The target is a tRNA/rRNA methyltransferase from Mycoplasmatota. The site combines an exposed tryptophan on a strand, the loops beside it and the polar end of a helix, and the binder is a nanobody (VHH).

Target sequence: MSKYIYGKNSVMDALNNHFPIKKLFIQNNLSFKQKLNFKNISYITLQEMNKLVKGNHQGFIAEIEEYKYFDIGTIIKDKASQVLVLDHIQDPQNFGAILRSANAFNFNYIIPKDRACDVTPTVLKTSSGGFNGLKIIKVSSLLEAINFLKENGFWVYSSALNNNAKKLDDLNNFALPICLIVGNEEKGISSTLLKNSDEVIYIEQFGTVQSLNVSVASAILMHKIKTTINKK

Starting nanobody: QVQLQESGGGLVQPGGSLRLSCAASGFTLNNFSPSWVRQAPGEGREWVSTITAVTEITYYADSVKGRFTIARDNVKNTLYLLMDSLKSDDTAVYYCARFIDYGPPGRYWGQGTQVTVSS

Predicted starting complex, target first:
């Protein structure tokens, strides 16, 4: 598991997007004169840098802090009204893209399943800075998490296609506060979570493709919800 | 045994007002975050309003915002929906609903109370 981002552009992007950088390593004797807005910098030799990473670092390495997950009670403390639950999202590219969309549509509270996919440097990069302002809450039981949310007034909507699913485009209101569940890249949402959802919704498809990528589907769902609850 | 009993519906002219009540028994209403939901003839259920237990934040569907008020009376263990400026589109059976962590999955509903807005 890599804890480093490296390369001049990648490190500068991490700085500009306020990544949780623990320590910045810059090769000594570089002809680089830009003043960096970061305090904990070590200037080290090329040989020392090559021991940290194997790729083309170009004299720039950033050590990323391990993400510190929030407690689920934070949702209530912060008076959140829009929560996203991720049922076993495992691909870092999908996770990062979903975080980016969640930021864009004000789903600022994200509950991924423990041990599905960690918030890694890859996830942070893929989010393009969208992780900033989000509070990610890791839980071991998604069922217990959605029951907690329901007890606190949340209505639970799951993205799936079954006999009782409603077309997304037919919905003209969404209950608030709202919890949206999106599922695993291959298996979708578990039957246990579906049974415990207040509504099941699906994105109508008109072509021959069997399913949309989960990050794309998530963005469509969150966009529809956001534009509907902001209406008038 | 947990029960929700809605009352206060009736026939009212457009522009009129009603106060719906949802009496809770078998539990303390203040510990939960109940909602009002309505269902018009031949249509699906439509969420109307929620009040959260701890933070007491109120939420309203856009169709009722500014006209309806959700409220709670802890002494009477009763949820209210104060409906002003009623329109024909508000004609529906109104239910109060809440989550209960025992029994079948889902939310529990009362029997409902009929509101009819007609001239």
């Amino acid at each position: 598991m890599s804890k480093y981002i490296y390369g001049k552009n990648s490190v500068m992007d991490a700085l500009n997007n306020h990544f949780p950088i623990k320590k910045l390593f810059i090769q000594n004797n570089l002809s680089f004169k830009q003043k960096l807005n970061f305090k904990n910098i070590s200037y080290i030799t090329l040989q020392e840098m090559n021991k940290l990473v194997k790729g083309n670092h170009q004299g720039f390495i950033a050590e990323i802090e391990e993400y510190k997950y929030f407690d689920i009670g934070t949702i209530i403390k912060d008076k959140a009204s829009q929560v996203l639950v991720l049922d076993h999202i495992q691909d870092p590219q999908n996770f990062g893209a979903i975080l980016r969309s969640a930021n864009a549509f004000n789903f600022n509270y994200i509950i991924p399943k423990d041990r599905a996919c960690d918030v890694t440097p890859t996830v942070l990069k893929t989010s393009s800075g969208g992780f900033n302002g989000l509070k990610i809450i890791k839980v071991s039981s998604l069922l217990e998490a959605i029951n907690f949310l329901k007890e606190n007034g949340f209505w639970v909507y799951s993205s799936a296609l079954n006999n009782n699913a409603k077309k997304l485009d037919d919905l003209n209101n969404f209950a608030l506060p709202i919890c949206l569940i999106v599922g695993n890249e291959e298996k979708g949402i578990s039957s246990t979570l579906l049974k415990n959802s207040d509504e099941v919704i699906y994105i109508e498809q008109f072509g021959t493709v069997q399913s949309l990528n989960v990050s794309v589907a998530s963005a469509i769902l969150m966009h529809k919800i956001k534009t509907t609850i902001n209406k008038k | 045994q947990v029960q929700l009993q809605e009352s206060g519906g009736g026939l009212v002219q457009p522009g009129g007002s009603l106060r719906l009540s949802c009496a809770a028994s078998g539990f303390t209403l203040n510990n939960f975050s109940p909602s009002w939901v309505r269902q018009a003839p031949g249509e699906g259920r439509e969420w109307v309003s929620t009040i959260t237990a701890v933070t007491e934040i109120t939420y309203y569907a856009d169709s009722v915002k500014g006209r309806f008020t959700i409220a709670r009376d802890n002494v009477k263990n009763t949820l209210y929906l104060l409906m002003d400026s009623l329109k024909s589109d508000d004609t529906a059976v109104y239910y109060c609903a809440r989550f209960i962590d025992y029994g079948p999955p889902g939310r529990y509903w009362g029997q409902g109370t009929q509101v009819t807005v007609s001239s």

All structures and outcomes here are computed by a structure prediction model, so they are presumably reasonable estimates, not measured results. Residues are numbered sequentially along each chain, not by an antibody scheme.

At the start, the binder's Ser35, Val37, Trp47, Arg107 and Trp109 gather around target Trp155. CDR2 lies against target Ile76, Lys79, Ser81, Leu176 and Pro177, while CDR1 and CDR3 meet the helix between Asn147 and Asn152. This design is the first baseline, and each round is made from the baseline and compared with it.

Round 1 tries Y59E in CDR2, where the tyrosine rests against target Ser81, Leu176 and Pro177. By the model, the variant is far less likely to bind. It has no reliable pose, plausibly because glutamate removes a ring and brings a charge to a largely nonpolar patch.

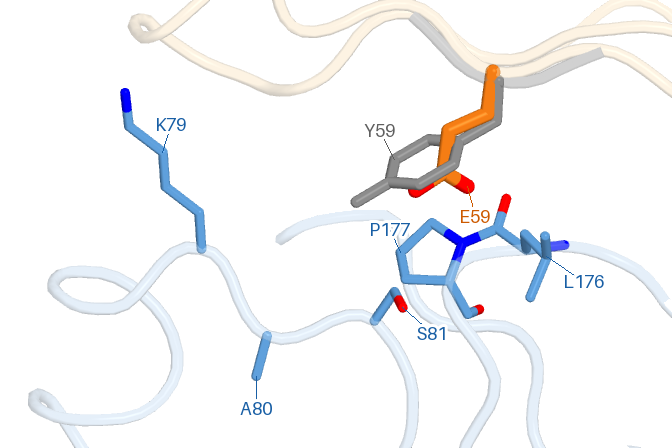
Y59E laid onto the baseline pose near target Ser81, Leu176 and Pro177, with the old side chain gray, the new one orange and target residues blue. Dashes in these pictures mark polar contacts in a single prediction; the discussion ignores those that don't recur across predictions.

Round 2 makes S33Y, replacing a CDR1 serine that touches target Asn152. Predicted binding becomes much less likely, and the model cannot place the nanobody with confidence. A tyrosine may need more room than the end of the helix leaves.

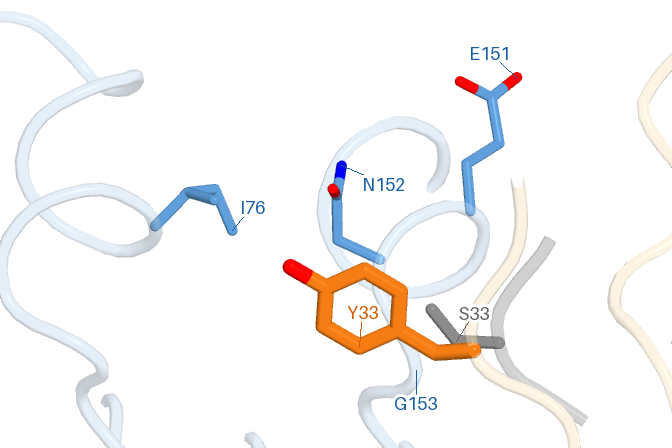
S33Y with target Ile76, Glu151, Asn152 and Gly153.

In round 3, S33H replaces the same serine beside target Asn152. The model rates this variant far less likely to bind as well, with no dependable pose. Histidine can still form hydrogen bonds, so size seems a likelier problem than lost polarity.

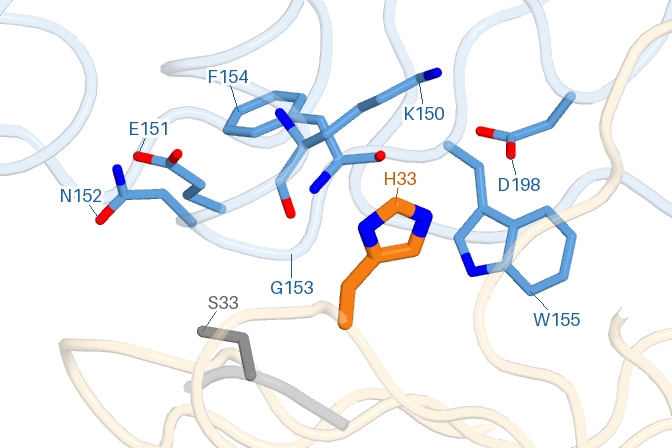
S33H with target Lys150 through Trp155 and Asp198.

Round 4 brings F99D to CDR3, where the phenylalanine lies across target Asn147, Lys150 and Glu151. The modelled chance of binding falls steeply, and the new contacts are uncertain. The ring probably covers the carbon portions of these polar side chains, whereas aspartate would cover less and could repel Glu151.

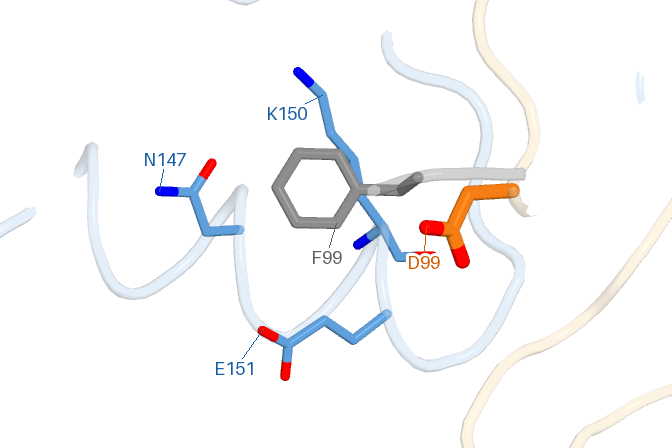
F99D laid onto the baseline pose beside target Asn147, Lys150 and Glu151.

Round 5 pairs T52S and T55G in CDR2. Thr52 only grazes target Asn152, and Thr55 leans on target Lys79. Together the replacements leave the design far less likely to bind in the model. Neither new residue keeps a steady target contact. Lost packing or a looser loop could be responsible, but the two replacements cannot be judged separately.

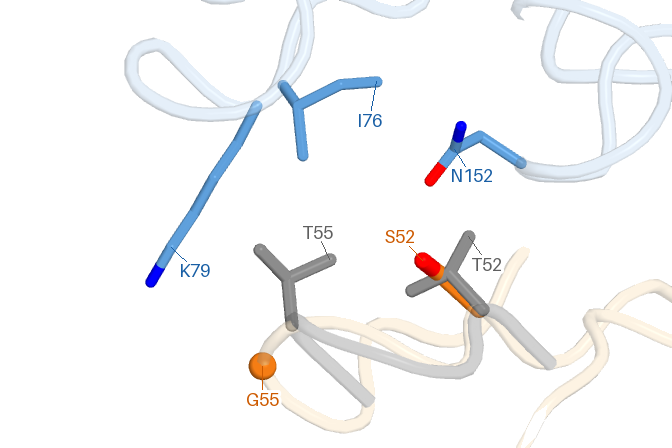
T52S and T55G with target Ile76, Lys79 and Asn152.

Round 6 combines T50H and P105L. In CDR2, Thr50 hydrogen-bonds to the backbone of target Leu176 and touches Pro177, while Pro105 in CDR3 brushes target Lys195 and Asn196. The model finds binding much less likely and offers no trustworthy pose. Histidine may crowd a spot that suits threonine's short reach, though losing the proline could also reshape CDR3.

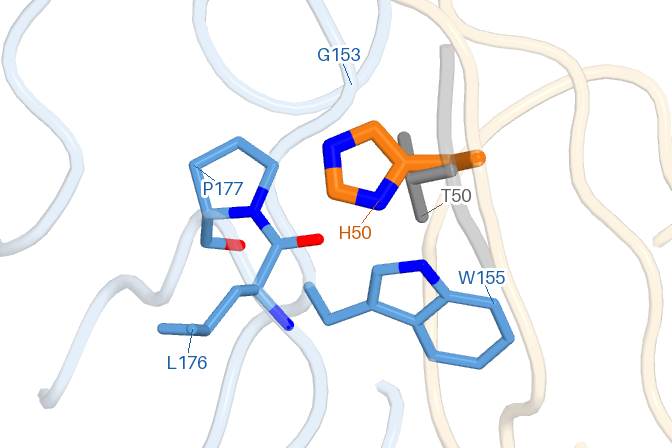
T50H laid onto the baseline pose near target Trp155, Leu176 and Pro177.

Round 7 makes F99Y and R107G, both in CDR3. Phe99 sits on the target helix. Arg107 hydrogen-bonds to the backbone of target Phe154, lies against Trp155 and forms a salt bridge with Asp198. This pair is predicted to be far less likely to bind, and its placement is unresolved. Glycine cannot replace the arginine's side-chain interactions, although the added hydroxyl at position 99 may carry its own cost.

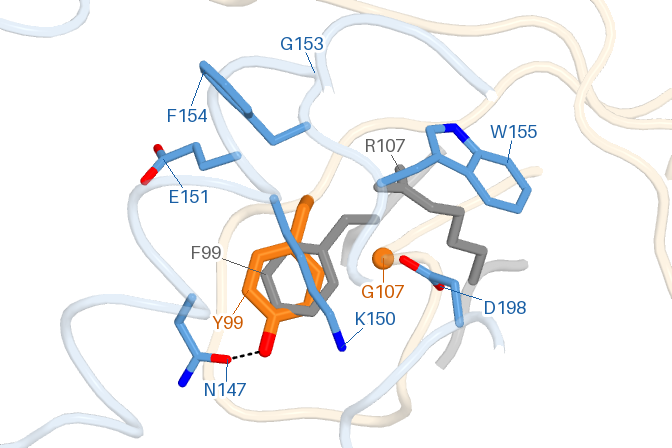
F99Y and R107G with target Asn147, Lys150, Glu151, Phe154, Trp155 and Asp198.

In round 8, R107I changes only the arginine that meets target Phe154, Trp155 and Asp198. Binding is again much less likely by the model, with no convincing pose. Isoleucine offers nonpolar surface but no charge or side-chain hydrogen bond, which suggests that arginine's reach and polar tip matter.

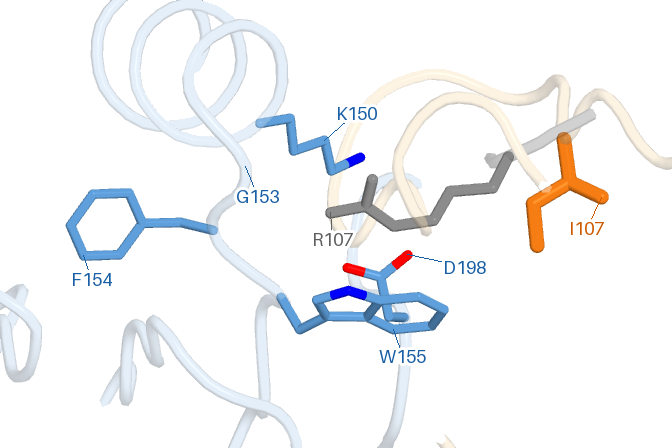
R107I laid onto the baseline pose near target Phe154, Trp155 and Asp198.

Round 9 joins S35D in CDR1 with I57F in CDR2. Ser35 touches and hydrogen-bonds to target Trp155, and Ile57 rests on target Lys79. The computed likelihood of binding drops sharply, and no pose is secure. Burying a charge against the tryptophan is a plausible cause, but the larger residue at position 57 may contribute.

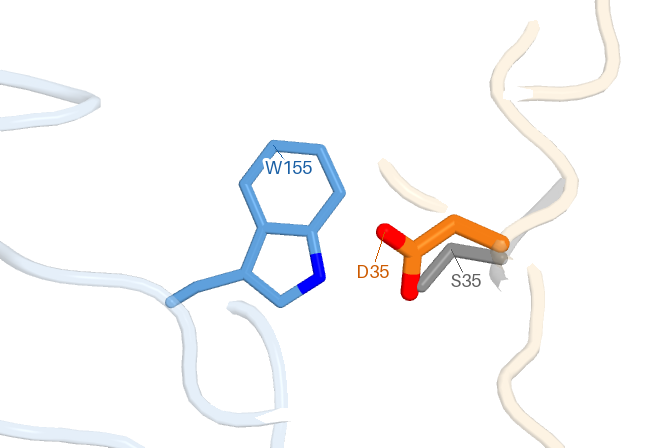
S35D laid onto the baseline pose beside target Trp155.

Round 10 tries P104S, at a CDR3 proline with no stable target contact. The model judges this design more likely to bind, and it becomes the baseline. Ser104 only skims target Asn196, but the binder's Tyr102 now settles against target Asn147. Removing the proline's backbone constraint may let the loop fit the surface better.

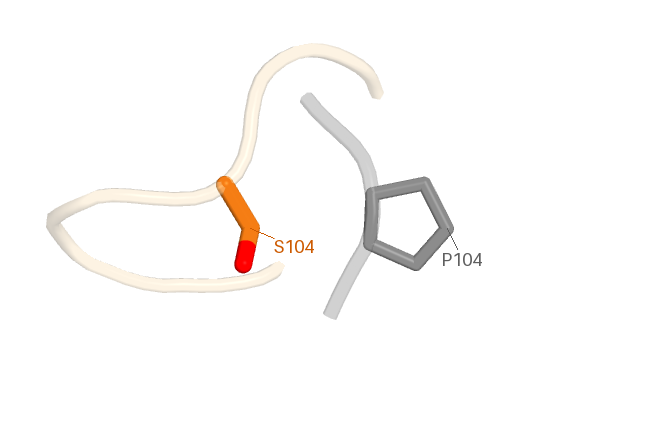
P104S with the old binder laid onto the new pose and no target residue close enough to draw.

Round 11 pairs S33N and I57E. In this baseline, Ser33 touches target Asn152 and hydrogen-bonds to the backbone of Glu151, while Ile57 still meets target Lys79. The variant comes out far less likely to bind, by the model, and lacks a credible pose. Any attraction between Glu57 and the lysine appears insufficient. Lost isoleucine packing, the larger residue at position 33, or both could explain the result.

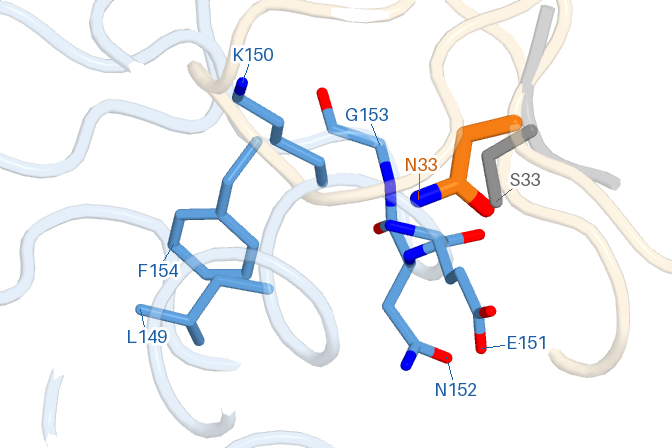
S33N laid onto the baseline pose near target Leu149 through Phe154.

Round 12 makes S33F alone, at the serine contacting target Glu151 and Asn152. The prediction makes binding much less likely. Phe33 does lie against target Glu151, Asn152 and Gly153, but the hydrogen bond is gone. Wider contact apparently does not make up for losing a small polar side chain.

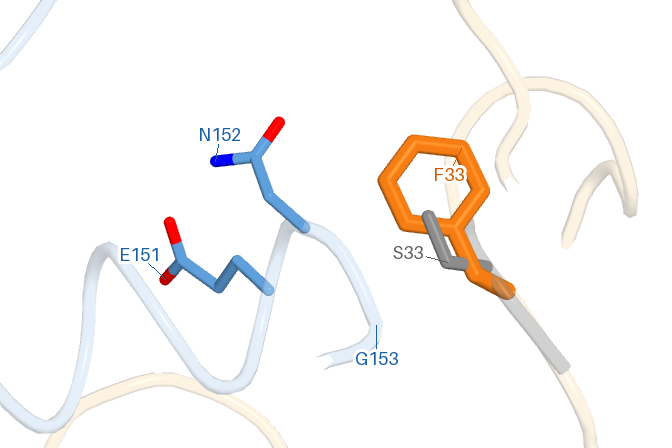
S33F with target Glu151, Asn152 and Gly153.

Round 13 combines D101I and G103Y in CDR3. Asp101 has no steady target contact in the baseline, and Gly103 lightly touches target Asn147. By the model, the pair is more likely to bind, so both join P104S in the baseline. Ile101 packs against target Asn147 and Glu151, while Tyr103 finds no lasting partner. The binder's Tyr102 loses its contact with Asn147, and Ser33 now bonds to the backbone of target Asn152 instead of Glu151. Asp101 lies near the like-charged Glu151 in the starting design, so exchanging that charge for packing may help, although an effect of Tyr103 on loop shape cannot be excluded.

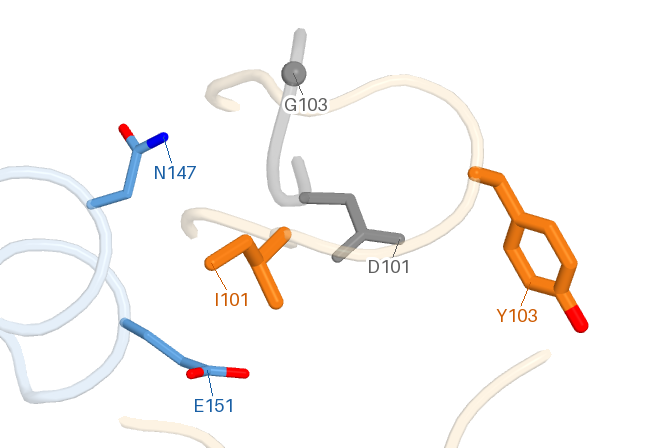
D101I and G103Y with target Asn147 and Glu151.

Round 14 tries S33R with F99Y. Ser33 bonds to target Asn152, and Phe99 covers target Asn147, Lys150 and Glu151. The model considers the variant far less likely to bind and gives it no reliable placement. Arginine may be too large, like the other replacements at position 33. F99Y is never tried alone, so its share is unknown.

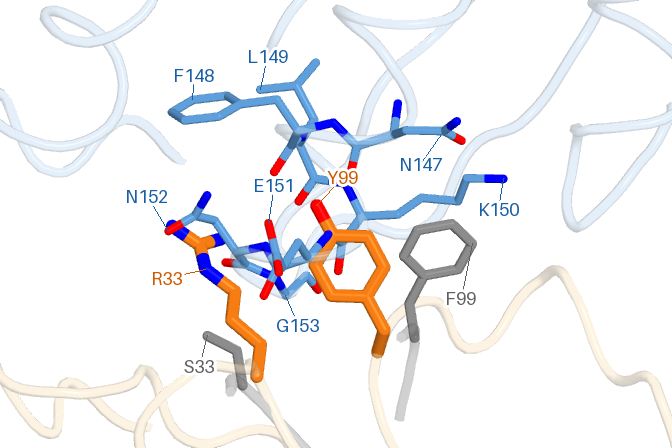
S33R and F99Y laid onto the baseline pose along target Asn147 through Gly153.

The best design is the baseline from round 13, which carries P104S, D101I and G103Y. It has a confidently predicted interface and, by the model, is far more likely to bind than the starting nanobody.

Final nanobody: QVQLQESGGGLVQPGGSLRLSCAASGFTLNNFSPSWVRQAPGEGREWVSTITAVTEITYYADSVKGRFTIARDNVKNTLYLLMDSLKSDDTAVYYCARFIIYYSPGRYWGQGTQVTVSS

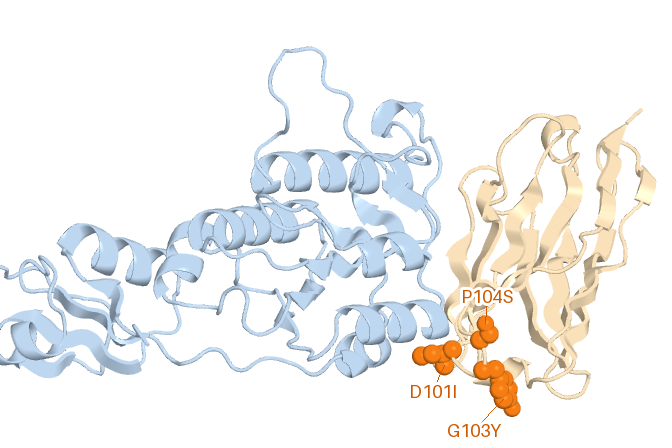
The whole final complex, with the target pale blue, the binder pale orange and the side chains changed by D101I, G103Y and P104S as orange spheres.

The predictions favor a binder that surrounds target Trp155 with framework Val37, Trp47 and Trp109, a small hydrogen-bonding Ser35, and Arg107, whose long cationic side chain also reaches target Asp198. On one flank, they favor aromatic Tyr59 and compact Thr50 against target Leu176 and Pro177, with Thr55 and Ile57 along Lys79. At the target helix, they favor a small polar Ser33, aromatic Phe99 and, probably, a nonpolar residue at position 101. They argue against enlarging position 33, putting acids at 59 or 99, or exchanging Arg107 for a short uncharged residue. Cautions about positions 35, 50, 55 and 57 rest only on paired replacements. The predicted room for improvement lies in CDR3 positions 101 to 104, where the starting side chains make little contact with the target.